Designing a minibinder against ribosomal protein L17

The target is 50S ribosomal protein L17 from Candidatus Niyogibacteria, or possibly one domain of it: MRHRKKGRKFGRVRKTRKAFLKSVLRSFVERGKIETTLARAKTVGSLAEKLVTKAKKGGLSKRREIMFWLTPSQTSKILEISQAFKNRRGGYTRITRTRRREHDKAEMAILEFVK

The starting binder has 64 residues: QLTEDDLTWADWELASNTAKEAAKEFLKKNPNASDKEEREAFYDVFDEVAEEILEEKAKRRAKQ

Predicted structure:
């Protein structure tokens, strides 16, 4: 029936995954705390911490890098969040493992900004 | 003489939204573009819009 995957599947799969991760990152910035899979929490947490660092540094270059990932309103939010970390040198997020999700057995975690 | 500190939030939104549309158009014309090429297309337009806004603000200040 379906004989095989197409040759250009690799490129489309990468773009789809990036769009999904961007969506999760945006949700995290808006809510400050999300539950997701452990793997996603690690990836999104790393991205969010990089955006906090850019927000603390400021400038046109850093602002455009943030706005590539986030909407204008979400950018305003992460700028506000970054003020709470003015005197911290990193470790802006925390990942807490919770439970294994029943239907697919995925290991779940809570990702949140510290403080 | 004018810097990014002279950009209002509306100016940042304009640069961001314009750059997002330009990046979308770039990807339509270049469907195999890399992640880096997509980012650079966004950055180039973002910087262009922001610089144009700062130039216009500078012209208004010079006329005072």
């Amino acid at each position: 029936m379906r004989h095989r995957k197409k040759g250009r599947k690799f490129g489309r799969v990468r773009k789809t995954r990036k769009a999904f991760l961007k969506s999760v990152l945006r949700s995290f910035v808006e809510r400050g705390k999300i539950e997701t899979t452990l793997a996603r929490a690690k990836t999104v947490g790393s991205l969010a911490e990089k955006l906090v660092t850019k927000a603390k540094k400021g400038g046109l270059s850093k602002r455009r890098e943030i706005m590539f990932w986030l909407t204008p309103s979400q950018t305003s939010k992460i700028l506000e969040i970054s003020q709470a970390f003015k005197n911290r040198r990193g470790g802006y997020t925390r990942i807490t493992r919770t439970r294994r999700r029943e239907h697919d057995k995925a290991e779940m975690a809570i990702l949140e900004f510290v403080k | 003489q004018l810097t990014e500190d002279d950009l209002t939030w509306a100016d940042w939104e304009l640069a961001s939204n314009t750059a997002k549309e330009a990046a979308k158009e770039f990807l339509k014309k270049n469907p195999n573009a890399s992640d880096k090429e997509e980012r650079e297309a966004f950055y180039d337009v973002f910087d262009e819009v922001a610089e144009e806004i700062l130039e216009e603000k500078a012209k208004r200040r010079a006329k005072q």

The site is mostly helical. It offers the hydrophobic target residues L60, M67, F68 and P72, along with the positively charged R14, K15, K18, R26, R63 and R64. The binder meets it mainly with two helices. All structures and effects described here are computational predictions, judged at the interface, and none is measured. Each candidate mutates the incumbent, the best binder so far, and is compared with it.

1. What happens with E to D at position 13, D to Y at 35, R to L at 39 and A to L at 50? Result: the candidate is expected to be a much weaker binder. In the incumbent, E13 on the first helix touches target P72. On the second helix, D35 forms a salt bridge with target K18, while R39 and A50 rest against target F68 and L60. The candidate cannot be placed reliably, so the responsible mutation is unknown.

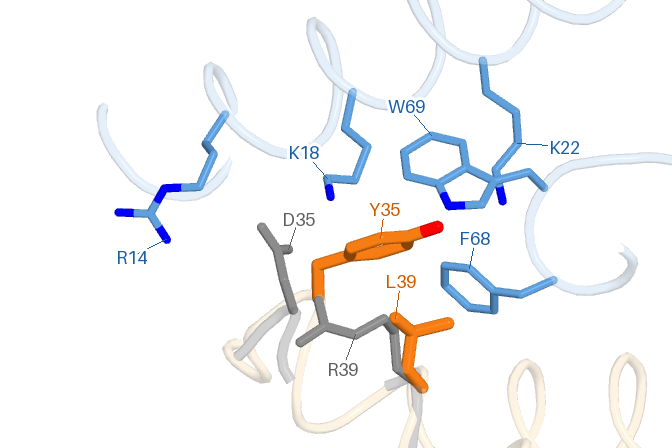
D to Y at 35 and R to L at 39, overlaid on the earlier pose near target K18 and F68, with old side chains gray, new ones orange and target residues blue. In every panel, a dashed line is a polar contact in that particular model; the discussion ignores those that don't recur across predictions.

2. How about W to M at position 9 and K to R at 20, both on the first helix? Result: the pair is predicted to boost binding and becomes the incumbent. W9 lies against target P72, T75, S76 and L79, whereas M9 keeps only P72. R20 loses the lysine's hydrogen bond to the target L70 backbone and stays near the like-charged target R26. Binder W12 and S16 gain contact with P72, but other packing is lost, so the contacts do not readily explain the gain.

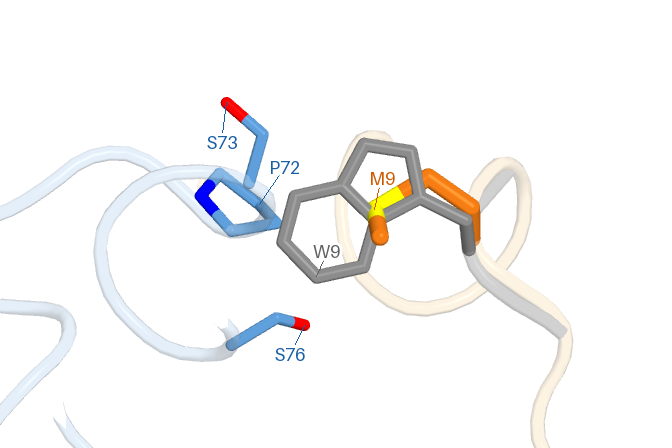
W to M at 9 near target P72, S73 and S76, with the old binder overlaid on the new pose.

3. What comes of A to I at position 15 and E to N at 51? Result: this candidate is expected to be a stronger binder, and both mutations carry forward. Position 15, on the first helix, has no lasting target contact either way. On the second, N51 grazes target L60 where E51 makes no steady contact, and binder F46 regains its packing with L60. The benefit may be indirect, through how the helices settle.

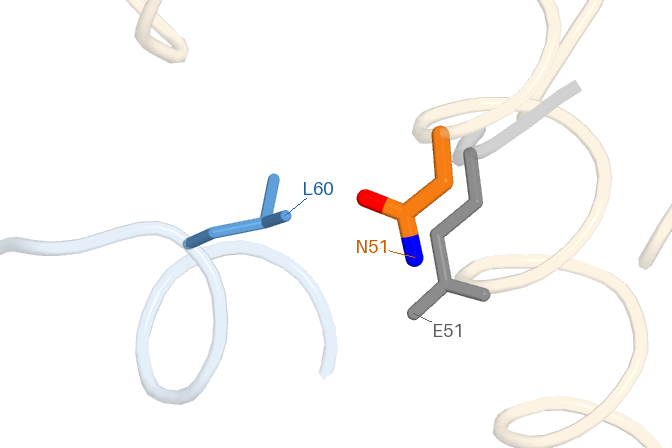
E to N at 51, beside target L60.

4. What if isoleucine enters both helices, with S to I at position 16 and R to I at 39? Result: binding is predicted to diminish sharply. In the incumbent, S16 touches target P72 and R39 lies against target F68. The candidate's placement is too uncertain to show new contacts. Isoleucine branches close to the backbone and may fit poorly at either position.

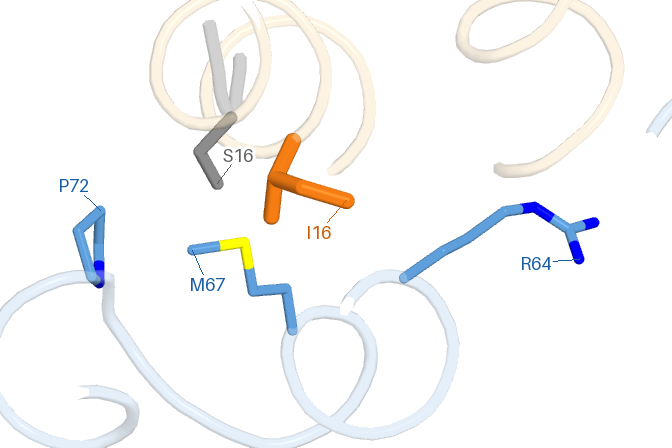
S to I at 16, with target R64, M67 and P72.

5. What about E to Y at position 4, W to L at 12, E to V at 13 and E to L at 38? Result: a far weaker binder is expected. In the incumbent, loop residue E4 hydrogen-bonds to the target G59 backbone, W12 spans target L60, R63, M67 and P72, E13 touches P72, and E38 pairs with target K18. No dependable pose emerges for the candidate. Removing a broad ring and several negative charges beside a positive site could both contribute.

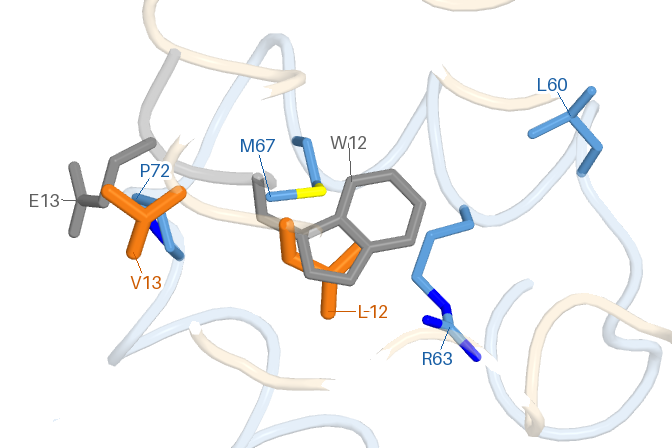
W to L at 12 and E to V at 13, with target L60, R63, M67 and P72.

6. What follows from D to K at position 5, S to W at 16, N to D at 32 and E to Q at 40? Result: the set is predicted to boost binding, making this the new incumbent. Where S16 touches only target P72, W16 packs against target M67, T71 and P72 and hydrogen-bonds to the backbone of M67 and L70. Tryptophan offers both a broad surface and a hydrogen-bond donor. The other mutated positions make no steady target contact before or after, so W16 is the likeliest contributor, though it is not tested alone.

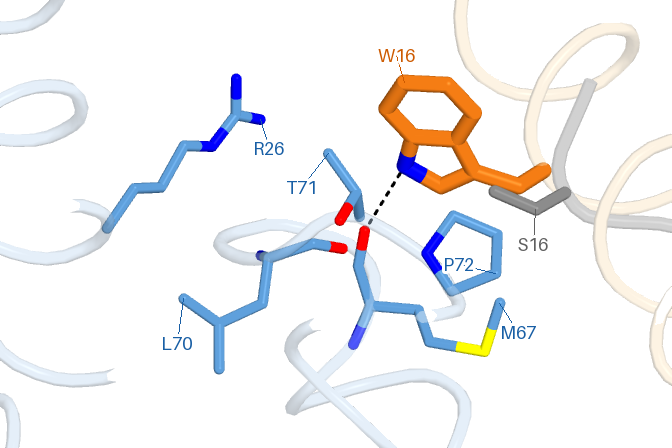
S to W at 16, with target M67, L70, T71 and P72.

7. How do A to M at loop position 33 and F to Y at second-helix position 42 fare? Result: they are predicted to diminish binding greatly. The backbone hydrogen bond from position 33 to target R14 disappears, and Y42 keeps target F68 but loses M67. The binder shifts, forming salt bridges to target R63 and K15 while D35 and E38 lose theirs to target K18. Either mutation could drive that shift.

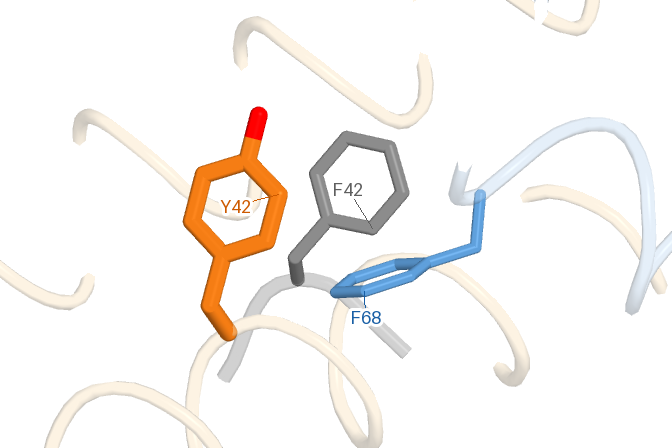
F to Y at 42 beside target F68, with the old binder overlaid on the new pose.

8. What do F to D at position 46 and D to Q at 47 do on the second helix? Result: the candidate is expected to bind much more weakly. F46 covers target L60, R64 and M67, while D46 reaches only R64. It takes over the salt bridge from position 47, where Q47 now merely touches R64. Relocating the charge apparently cannot make up for the lost hydrophobic cover.

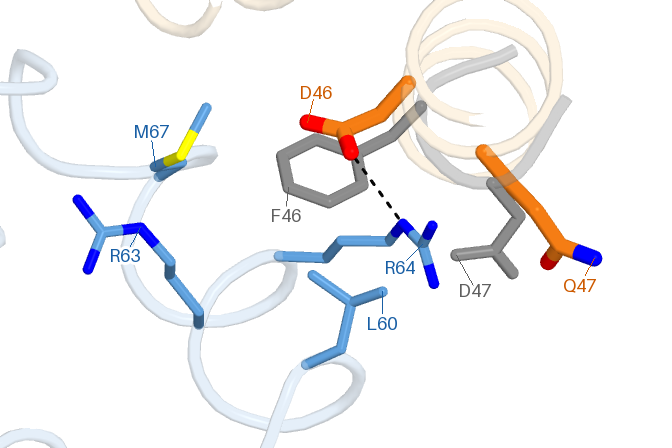
F to D at 46 and D to Q at 47, with target L60, R64 and M67.

9. And Y to W at position 43 with F to Y at 46? Result: this pair is predicted to diminish binding. W43 keeps the tyrosine's contacts with target R64 and E65. Y46 retains the phenylalanine's packing and adds hydrogen bonds to the target backbone at L60 and R64. The contacts do not explain the decline, although burying a hydroxyl or accommodating a larger ring may carry a cost.

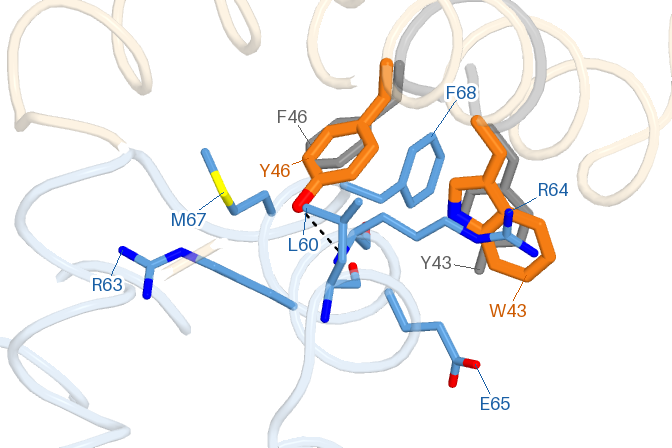
Y to W at 43 and F to Y at 46, with target L60, R64, E65 and M67.

10. What is the effect of W to M at position 12 and E to D at 38? Result: predicted binding is about the same, so the incumbent stays. M12 gives up target L60 and R63, keeps M67 and adds P72. Binder E4 and F46 pick up R63, perhaps compensating. D38 preserves both the salt bridge to target K18 and the contact with target F68.

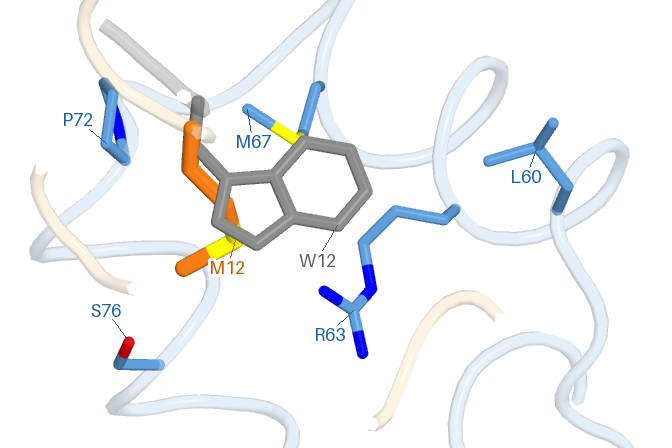
W to M at 12, with target L60, R63, M67 and P72.

11. What about M to E at position 9 together with W to S at 16? Result: the expectation is a weaker binder. E9 loses the methionine's contact with target P72. S16 still touches P72 but lacks the tryptophan's backbone hydrogen bonds and its packing with target M67 and T71. This fits a role for W16, though position 9 may share the cost.

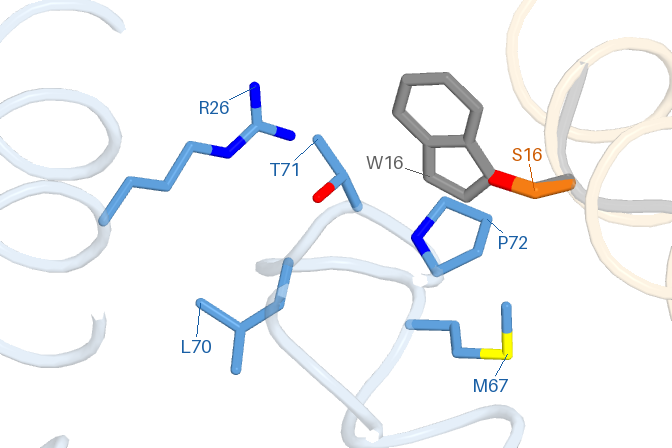
W to S at 16, with target M67, L70, T71 and P72.

12. How does E to D at position 38 combine with F to W at 46? Result: little change in binding is predicted. D38 again holds target K18 and F68. W46 covers target L60, R64 and M67 as phenylalanine does, while binder A50 loses touch with L60. The larger ring seems tolerated without offering an advantage.

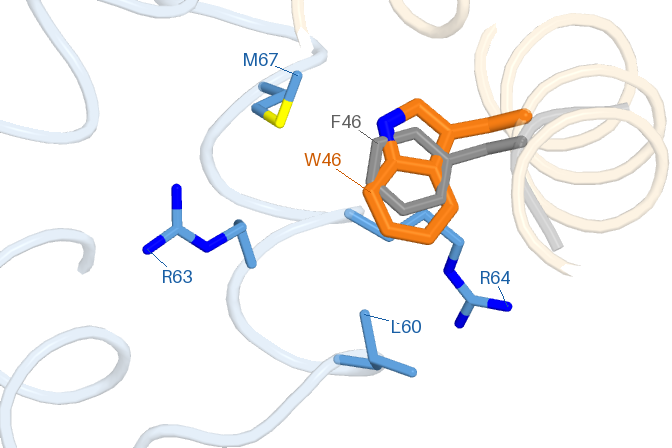
F to W at 46, with target L60, R63, R64 and M67.

13. What happens with E to K at position 13 and F to L at 46? Result: this is expected to be a much weaker binder. K13 still touches target P72 but reverses a charge beside a positive target. L46 keeps target R64 and M67 yet misses L60, which binder A50 also loses. Both charge and shorter reach may matter.

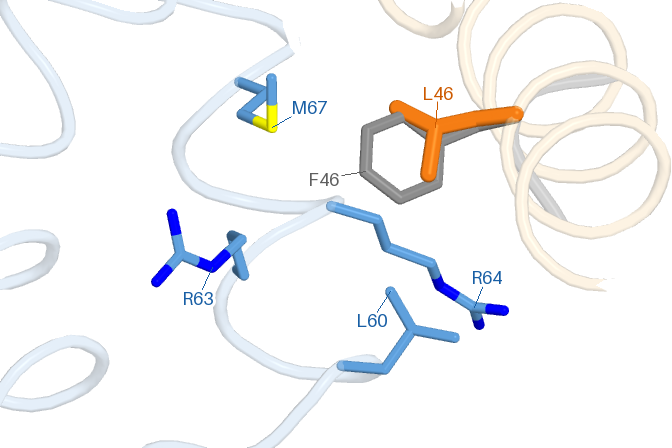
F to L at 46, with target L60, R63, R64 and M67.

14. What if F to L at position 46 comes with M to R at 9? Result: binding is predicted to diminish. R9 leaves target P72 and only brushes target S73. Positions 46 and 50 again lose target L60, suggesting that leucine is too small to span this patch.

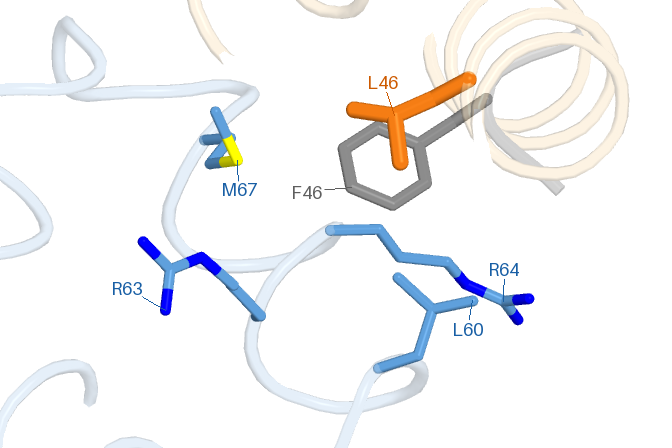
F to L at 46, near target L60, R64 and M67.

15. What comes of D to F at position 35 and F to Y at 42? Result: the candidate is expected to bind about as well as the incumbent. F35 trades salt bridges with target R14 and K18 for packing against K18, F68 and W69, while binder E38 loses F68. Y42 keeps target M67 and F68 and hydrogen-bonds to the M67 backbone. Tyrosine can thus be accommodated here, which casts suspicion on M33, or its pairing with Y42, in candidate 7.

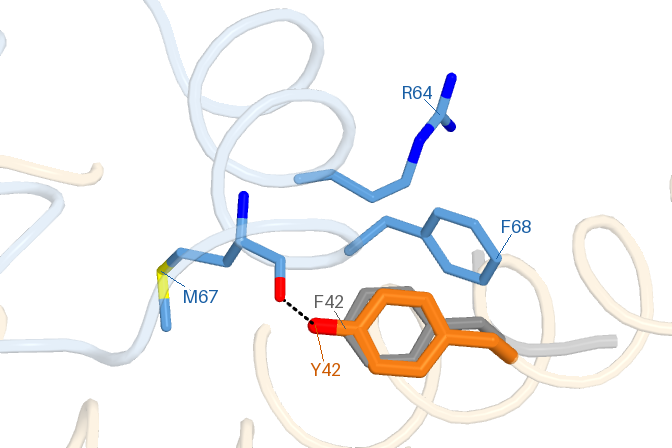
F to Y at 42, with target R64, M67 and F68.

16. How about L to Y at first-helix position 27 with F to W at 46? Result: binding is predicted to hold roughly steady. Y27 rests against target K15, which leucine only grazes, and W46 preserves the phenylalanine's contacts. Binder E38 loses target K18 and F68, and A50 loses target L60, so gains and losses may cancel.

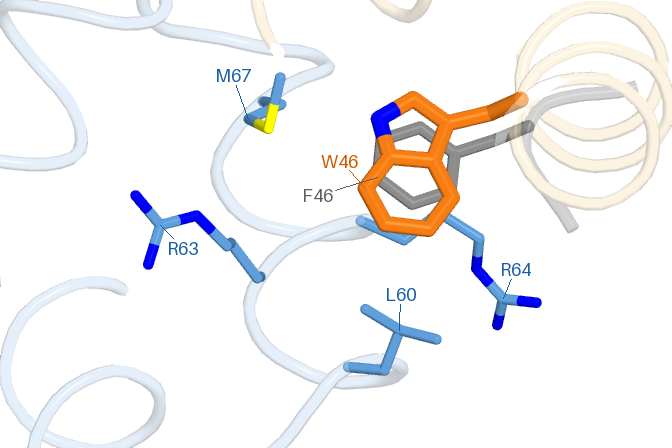
F to W at 46, near target L60, R64 and M67.

17. What do F to L at position 46 and A to S at 50 bring? Result: a weaker binder is expected. L46 keeps target R64 and M67, but neither it nor the more polar S50 holds target L60. Every candidate with L46 loses this packing and falls behind, which implicates leucine even though it never appears alone.

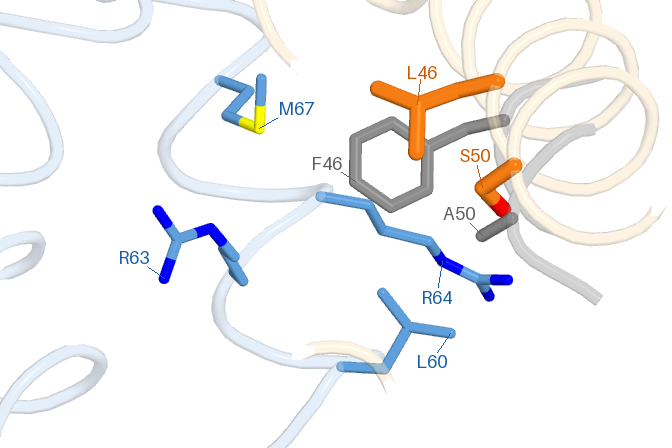
F to L at 46 and A to S at 50, with target L60, R64 and M67.

The best design is candidate 6, which also carries the mutations of candidates 2 and 3. It has a confidently modelled interface and is expected to be a much stronger binder than the start: QLTEKDLTMADWELIWNTAREAAKEFLKKNPDASDKEERQAFYDVFDEVANEILEEKAKRRAKQ

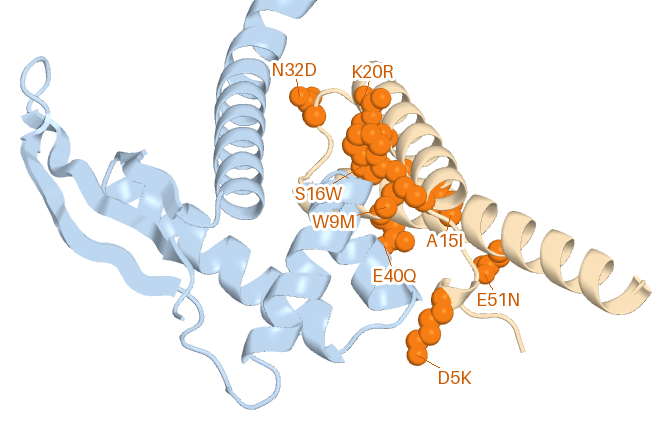
The whole final complex, with the target pale blue, the binder pale orange and side chains that differ from the start as orange spheres.

The predictions favor broad hydrophobic cover over target L60, M67, F68 and P72. On the binder's first helix, that means tryptophan at 16, which also hydrogen-bonds to the target backbone, supported by methionine at 9 and tryptophan or methionine at 12. On the second, it means an aromatic ring at 42 and phenylalanine or tryptophan at 46, large enough to reach target L60. Around this core, binder D35 and an acid at 38 pair with target K18, and D47 pairs with target R64, although phenylalanine at 35 is tolerated alongside Y42.

The predictions disfavor candidates with leucine or aspartate at 46, a charge at 9, or substitutions at 13, 33 or 39, and the one pairing W43 with Y46. Each of these comes with other mutations, so the individual warnings remain inferences.